Target, a ParB/Sulfiredoxin domain-containing protein from Candidatus Shapirobacteria: MTERMVKLDKNVIFPTGYPRKESSINVGRVTRLEDLSLWDIMVDDIDGLLFVFEGNHRVGRALELAEGQEIPLDVERVSFQRKAEILAFQDKMANNGIRNYPDFIQRMQQLRKEK

Starting binder, a 94-residue minibinder: DIEDFIEAIFEFLENRFPGDPAMSLILDRWKYRLKRANPEQIKEILKDLREDVKEELEEYGDPEDAKDVLKELRELLEKPYKGDGEVYKLIKLF

This is the structural model for those sequences.
């Protein structure tokens, strides 16, 4: 696992999970990228695509705030087994409406507005 | 013992959903978080784990299974840890 400067790019970075209301509200309180905690965020590198292992909501918020900027993230190359698990989970997520970070972010925004 | 309590949760879920890719990835993520957690963070982490498991089973799986699984987990944990006040408070999150 190696820390790397990662460009915030919605076409390269993918979530591994569904947005949650409390987490969506919590990260929404952060209004500047420099105020966002990057502690323990980790991503898995699969053939140049980055799948967020930890920090899904914080990376989503970073993409909302400052797409195109670079942030330091811990990047891990994955085993063949972990790759298969991530891809299977991605298919399940897509069937439930979350294909990528634009979908994840849209859902986070909706959850923040719900009473 | 907090560590034994956490291991019991993971063992139950791994045995209940053997080879499930989504559950495997969720559990690996929570092991990562808990390994780095201080004692004050454990309660919030377990609340988030409960919600991850609940949502995976309710919205993207079978809702009746979600109720049964969480009930079974709570019942499994209550008996051996009933006399441990700190662990018992954590059990009530489920």
């Amino acid at each position: 696992m190696t820390e790397r400067m990662v460009k915030l790019d919605k076409n390269v970075i993918f979530p591994t999970g569904y947005p949650r209301k409390e987490s969506s509200i919590n990260v929404g309180r952060v209004t500047r990228l420099e105020d966002l905690s990057l502690w323990d965020i980790m991503v898995d590198d699969i053939d140049g695509l980055l799948f967020v292992f930890e920090g899904n909501h914080r990376v989503g918020r970073a993409l909302e705030l400052a797409e195109g900027q670079e942030i330091p993230l811990d990047v891990e190359r994955v085993s063949f087994q972990r790759k298969a698990e991530i891809l299977a989970f991605q298919d399940k997520m897509a069937n439930n409406g979350i294909r990528n970070y634009p979908d994840f972010i849209q859902r986070m925004q909706q959850l923040r507005k719900e009473k | 013992d907090i560590e034994d309590f956490i291991e019991a949760i993971f063992e139950f879920l791994e045995n209940r959903f053997p080879g499930d890719p989504a559950m495997s990835l969720i559990l690996d993520r929570w092991k990562y978080r808990l390994k780095r957690a201080n004692p004050e963070q454990i309660k919030e982490i377990l609340k988030d784990l409960r919600e991850d498991v609940k949502e995976e089973l309710e919205e993207y799986g079978d809702p009746e299974d979600a109720k049964d699984v969480l009930k079974e987990l709570r019942e499994l944990l209550e008996k051996p840890y009933k006399g441990d006040g700190e662990v018992y408070k954590l059990i009530k999150l489920f």

The target site combined a hydrophobic patch (Met42, Phe53, Ile86, Ala88, Phe89), acidic residues (Asp40, Glu54, Glu85), a loop bearing Thr16, Tyr18 and Arg20, and the helical residues Lys92 and Asn96. The binder's helix 2 lay across the patch and the acids, while helix 3 faced Tyr18, Arg20 and Lys92. Every structure and binding outcome here was computed, not measured.

Each design was compared with the parent sequence, meaning the best one so far. Substitutions always refer to the binder.

## Design 1

Pro21→Leu probably improved binding. In helix 2, proline had touched only the target's Ala88, whereas leucine also reached Ala84 and Glu85, plausibly covering more of that target helix. Binder Asp28 also gained a salt bridge to target Arg82. This became the parent sequence.

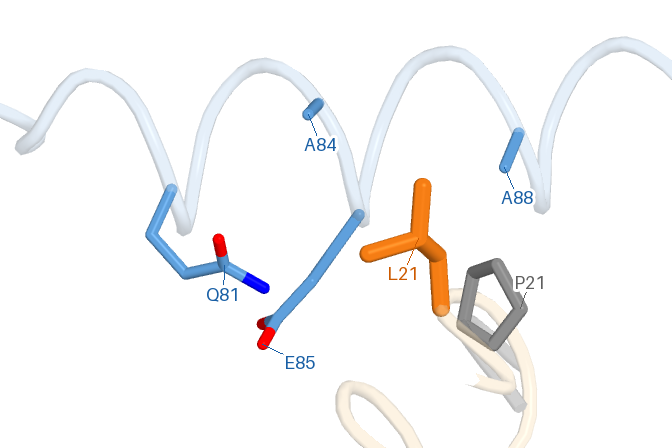
Pro21→Leu beside target Ala84, Glu85 and Ala88, with the old side chain gray, the new one orange and target residues blue. In every panel, a dashed line is a polar contact in that particular model; the text goes by what most predictions agree on, which may be fewer bonds.

## Design 2

Looked at Glu55→Ile. Predicted call: no real effect on binding. This helix 3 position exchanged a salt bridge with target Arg20 for packing on Tyr18, perhaps an even trade. The parent sequence stayed.

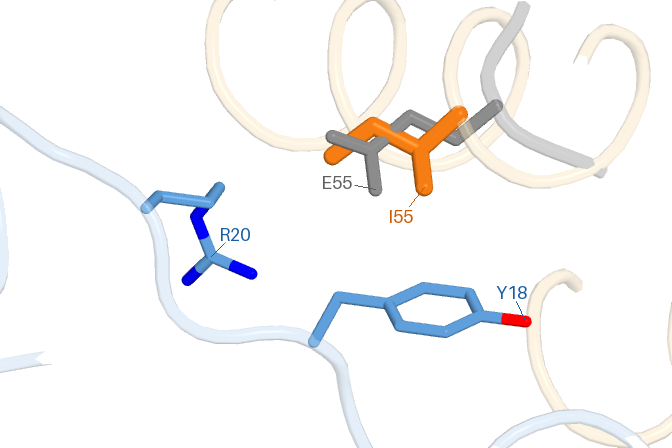
Glu55→Ile with target Tyr18 and Arg20.

## Design 3

With Ser24→Asn + Glu56→Asp + Glu59→Ile introduced, binding was expected to improve. In helix 3, Ile59 settled against target Tyr18 and Asn96, which glutamate had only grazed. Asn24 kept serine's contact with target Glu85, and position 56 remained marginal. The new nonpolar packing was a plausible cause, though not isolated. All three were carried forward.

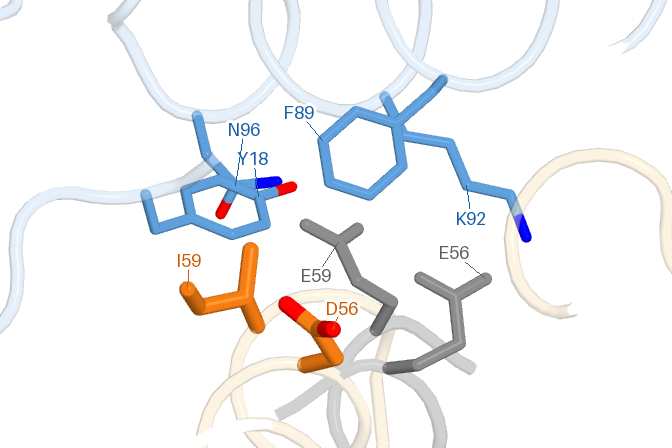
Glu59→Ile and Glu56→Asp with target Tyr18, Phe89, Lys92 and Asn96.

## Design 4

Modelled engagement of the target by the Lys54→Glu + Gly61→Tyr variant persisted essentially unchanged. Neither helix 3 position had made a lasting contact. Tyr61 now leaned on target Lys92 without evident benefit, while binder position 54 stayed out of contact. Neither was kept.

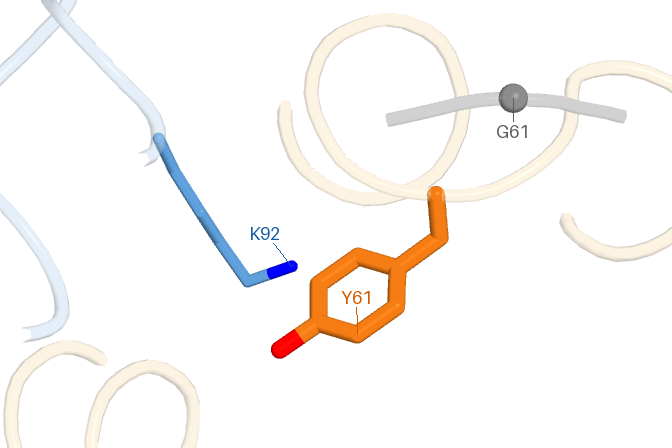
Gly61→Tyr near target Lys92, with the old binder laid onto the new pose.

## Design 5

According to the prediction, the Arg74→Lys variant bound much like the parent sequence. This helix 4 position kept its positive charge and had no steady hold on the target with either residue. Arginine was retained.

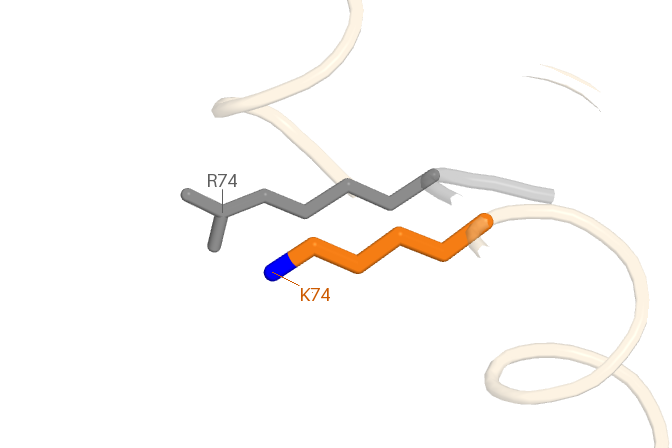
Arg74→Lys, with no target residue close enough to draw.

## Design 6

Lys92→Gly probably made no difference to binding. The binder's own residue 92, in helix 5, lay off the interface before and after, so no target contact was at stake. The substitution was dropped.

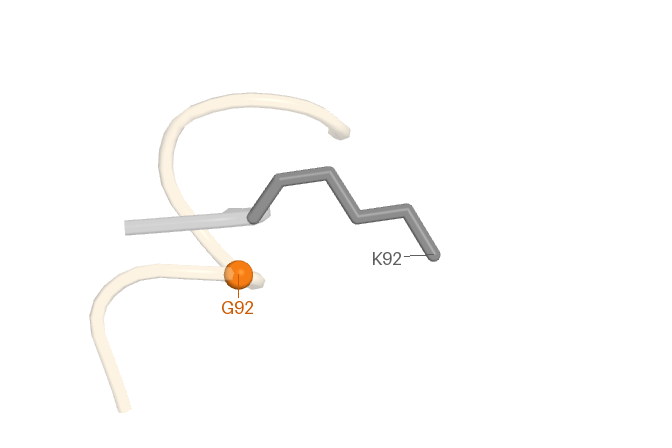
Lys92→Gly in the binder, with no target residue close enough to draw.

## Design 7

Looked at Gln41→Lys + Glu55→Ile. Predicted call: enhanced binding. Ile55 packed on target Tyr18, replacing a glutamate that by now only brushed Pro19 and Arg20. Position 41, also in helix 3, made no stable contact either way. Glu55→Ile alone had been neutral, but at the cost of a salt bridge, so the altered background, Lys41 or both may have mattered here. Both were carried forward.

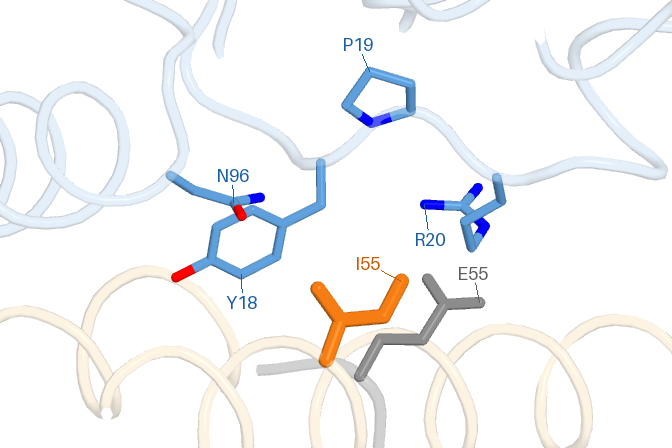
Glu55→Ile with target Tyr18, Pro19, Arg20 and Asn96.

## Design 8

With Leu21→Phe + Arg29→Asn + Arg33→Lys introduced, binding was expected to weaken. Phe21 lost leucine's packing. Arg29 had hydrogen-bonded to the backbone of target Thr16 and Phe53, but Asn29 met Arg82 and Phe89 instead. Lys33 took over those backbone bonds, giving up arginine's salt bridge to target Glu54. This reshuffling of helix 2 could not be pinned on one substitution, and none was kept.

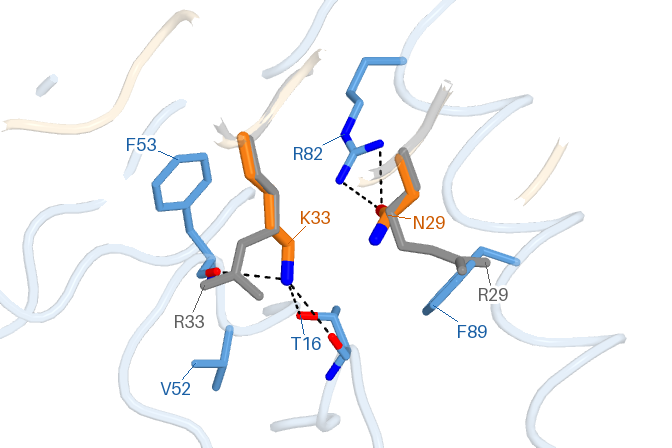
Arg29→Asn and Arg33→Lys with target Thr16, Phe53, Arg82 and Phe89, the old binder laid onto the new pose.

## Design 9

Modelled engagement of the target by the Asp62→Gly variant intensified. Neither residue at this loop position after helix 3 held a target contact, so contacts did not explain the gain. Glycine may have suited the loop's geometry. It joined the parent sequence.

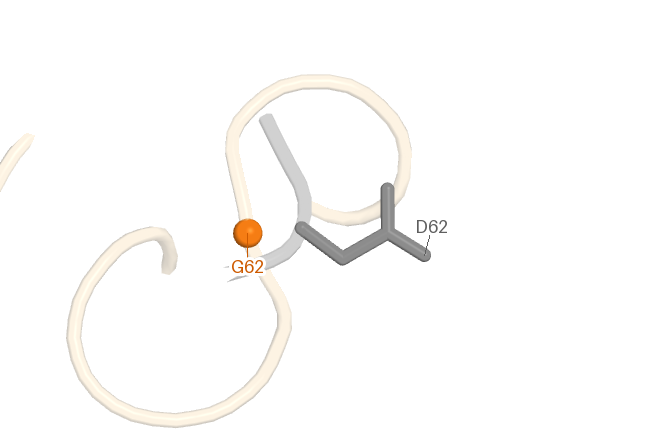
Asp62→Gly, with no target residue close enough to draw.

## Design 10

According to the prediction, the Glu51→Gln + Asp52→Val variant bound less well than the parent sequence. Gln51 largely lost glutamate's contact with target Arg20, and Val52 replaced a salt bridge to it with simple packing. Removing both helix 3 acids presumably left the arginine's charge poorly matched. The acids were retained.

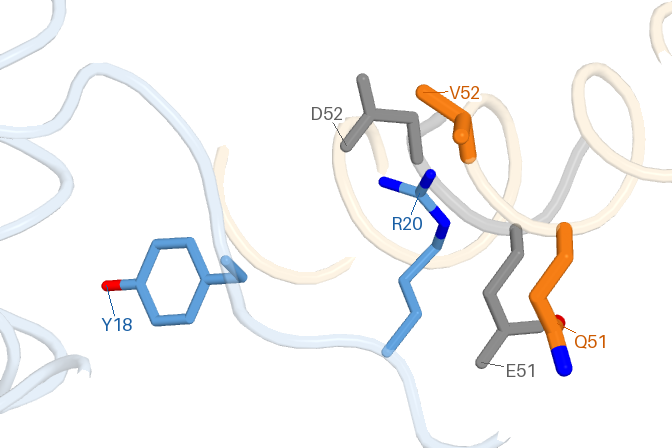
Asp52→Val and Glu51→Gln with target Tyr18 and Arg20.

## Design 11

Leu25→Phe + Ile55→Thr probably impaired binding severely. Phe25 kept leucine's contacts with target Phe53, Glu85, Ile86 and Phe89 and added Thr16 and Arg82, but binder Asp28 came off Phe53. Thr55 still touched target Tyr18, with less nonpolar surface. Crowding at 25, poorer packing at 55 or both could have been responsible. Neither was kept.

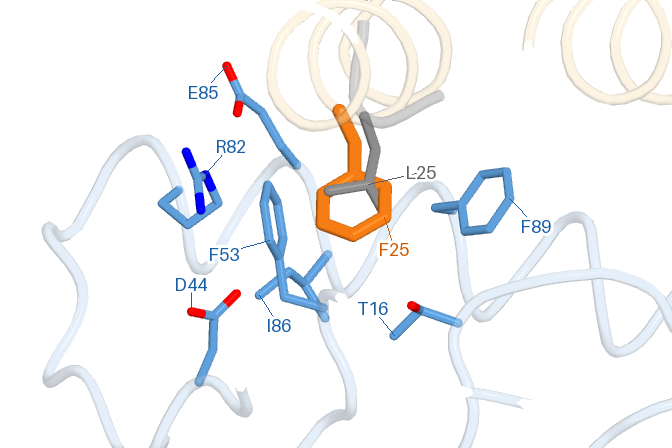
Leu25→Phe among target Thr16, Phe53, Arg82, Glu85, Ile86 and Phe89.

## Design 12

Looked at Arg29→Trp. Predicted call: greatly reduced binding. The hydrogen bonds to the backbone of target Thr16 and Phe53 vanished, and tryptophan lay against Glu85, Ile86 and Phe89. The binder shifted, pulling its Leu21 off the target helix. A rigid ring apparently could not replace arginine's long, flexible reach to backbone carbonyls. Arg29 stayed.

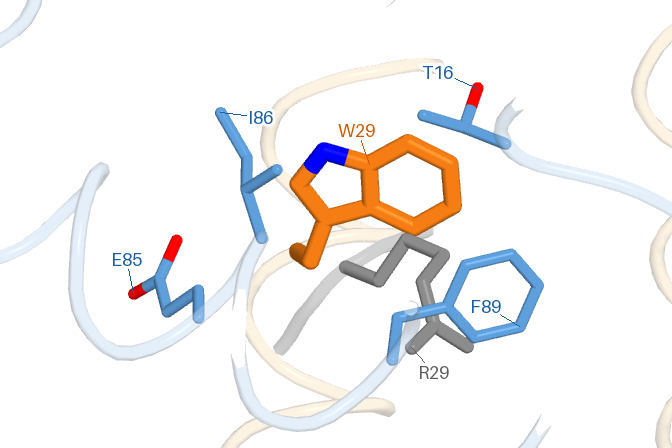
Arg29→Trp with target Thr16, Glu85, Ile86 and Phe89, the old binder laid onto the new pose.

## Design 13

With Arg29→Ser + Arg36→Tyr introduced, binding was expected to weaken. Ser29 still touched target Phe53 but lacked the backbone hydrogen bonds, probably being too short. Tyr36, further along helix 2, lost arginine's salt bridge and packing with target Asp40. Either loss could have contributed, and both arginines were retained.

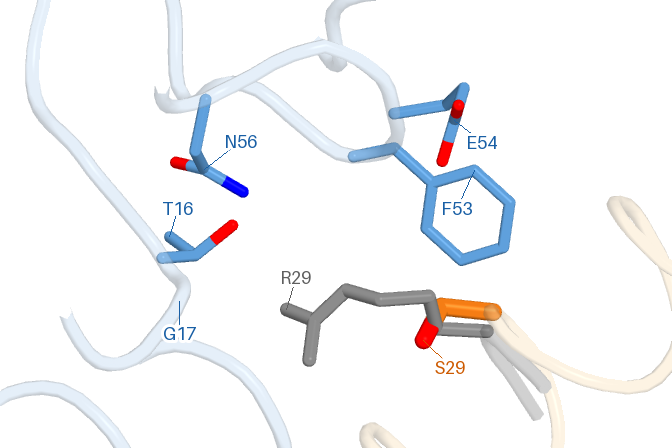
Arg29→Ser with target Thr16, Phe53 and Glu54.

## Design 14

Modelled engagement of the target by the Tyr32→Trp + Tyr60→Ser variant intensified. Trp32 gave up a hydrogen bond to target Asp40 but still covered Asp40, Met42, Phe53 and Glu54, where its broader ring may have fitted better. Ser60 hydrogen-bonded to target Lys92, replacing tyrosine's packing on Lys92 and Asn95 and its hydrogen bond to the latter. Their effects were not separated, and both were carried forward.

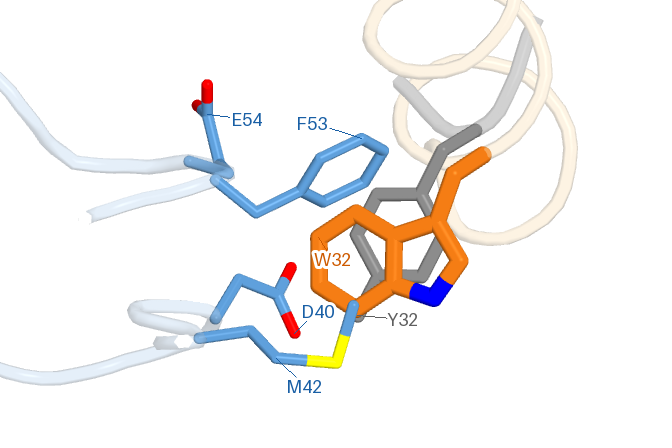
Tyr32→Trp with target Asp40, Met42, Phe53 and Glu54.

## Design 15

According to the prediction, the Arg29→Tyr variant bound far worse than the parent sequence. Like tryptophan, tyrosine lost the backbone hydrogen bonds and moved to target Glu85, Ile86 and Phe89, with the binder docking differently. This again suggested that arginine fixed the position of helix 2. Tyrosine was discarded.

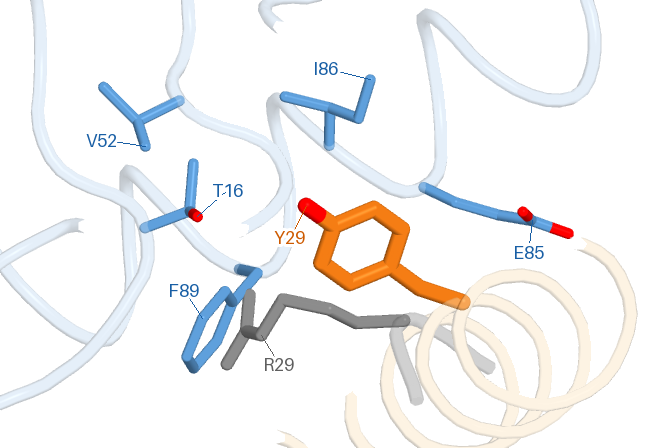
Arg29→Tyr with target Thr16, Glu85, Ile86 and Phe89, the old binder laid onto the new pose.

## Design 16

Trp30→Phe + Ile59→Met probably left binding about the same. The smaller Phe30 only skimmed target Arg20, on which tryptophan had rested. Met59 kept isoleucine's contacts with target Tyr18 and Asn96, though not Lys92. Binder Lys47 gained a salt bridge to target Glu22, possibly offsetting these losses. The parent sequence stayed.

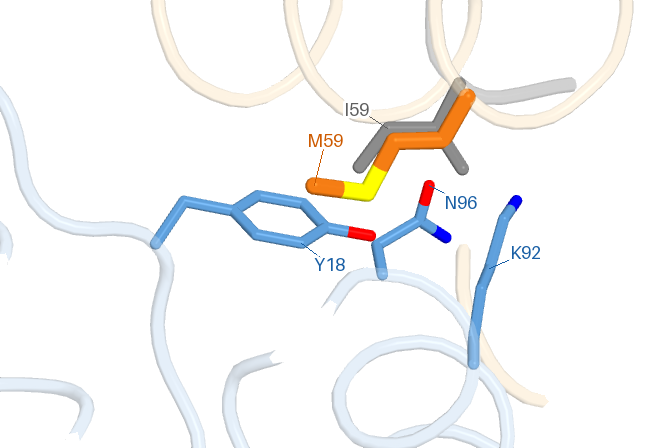
Ile59→Met with target Tyr18, Lys92 and Asn96.

## Design 17

Looked at Leu21→Phe + Leu25→Trp + Ile59→Thr. Predicted call: sharply reduced binding. Phe21 lost target Ala88, and Thr59 left Tyr18 while hydrogen-bonding to Asn96. Trp25 added contacts with target Arg82 and Thr16, including hydrogen bonds to the latter, yet binder Asp28 again came off Phe53. As with Phe25, this hinted at crowding, though the cause was not isolated. None was kept.

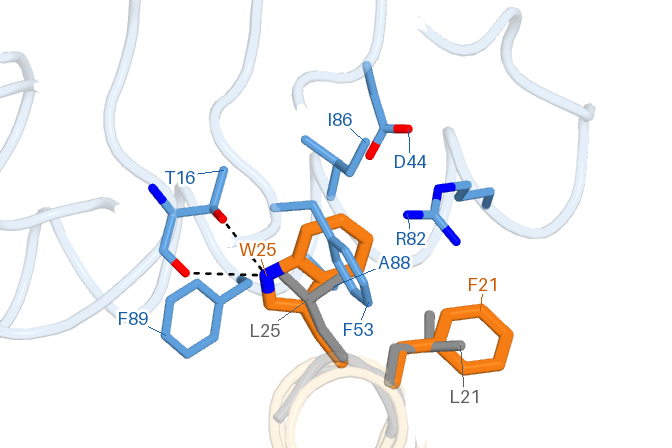
Leu25→Trp and Leu21→Phe with target Thr16, Phe53, Arg82, Ile86, Ala88 and Phe89.

## The final binder

Design 14 was the best overall, with a confidently modelled interface and far better predicted binding than the start. It carried Pro21→Leu + Ser24→Asn + Tyr32→Trp + Gln41→Lys + Glu55→Ile + Glu56→Asp + Glu59→Ile + Tyr60→Ser + Asp62→Gly.

Final sequence: DIEDFIEAIFEFLENRFPGDLAMNLILDRWKWRLKRANPEKIKEILKDLREDVKIDLEISGGPEDAKDVLKELRELLEKPYKGDGEVYKLIKLF

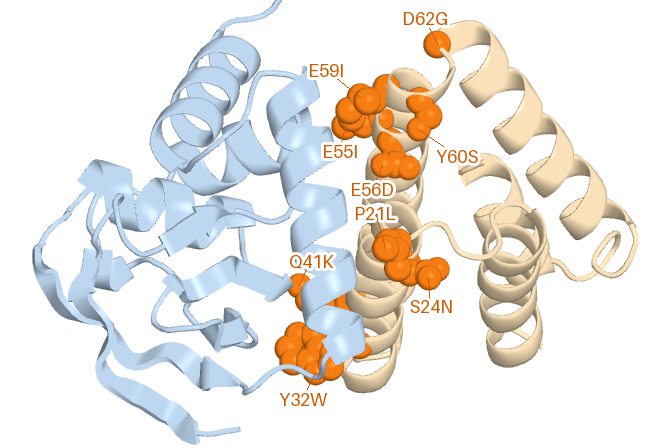
The final complex, with the target pale blue, the binder pale orange and side chains that differ from the start as orange spheres.

## What the target wanted

On binder helix 2, the predictions most clearly favored Arg29, bonded to the backbone of target Thr16 and Phe53. They also favored Leu21 against target Ala84 and Ala88, and Leu25 in the Phe53, Ile86 and Phe89 patch. The best design placed a large aromatic at 32 over target Met42 and Phe53, with Arg33 and Arg36 answering target Glu54 and Asp40.

On helix 3, the favored designs had acids at 48, 51 and 52 around target Arg20, and nonpolar side chains at 55 and 59 on Tyr18. Asp56 and Ser60 supplied polar partners for target Lys92, and glycine was preferred in the loop at 62.

The predictions argued against replacing Arg29, especially with an aromatic, and against neutralizing 51 and 52 together. Aromatics at 21 or 25 and threonine at 55 or 59 also appeared unfavorable, although these were only tested in combinations.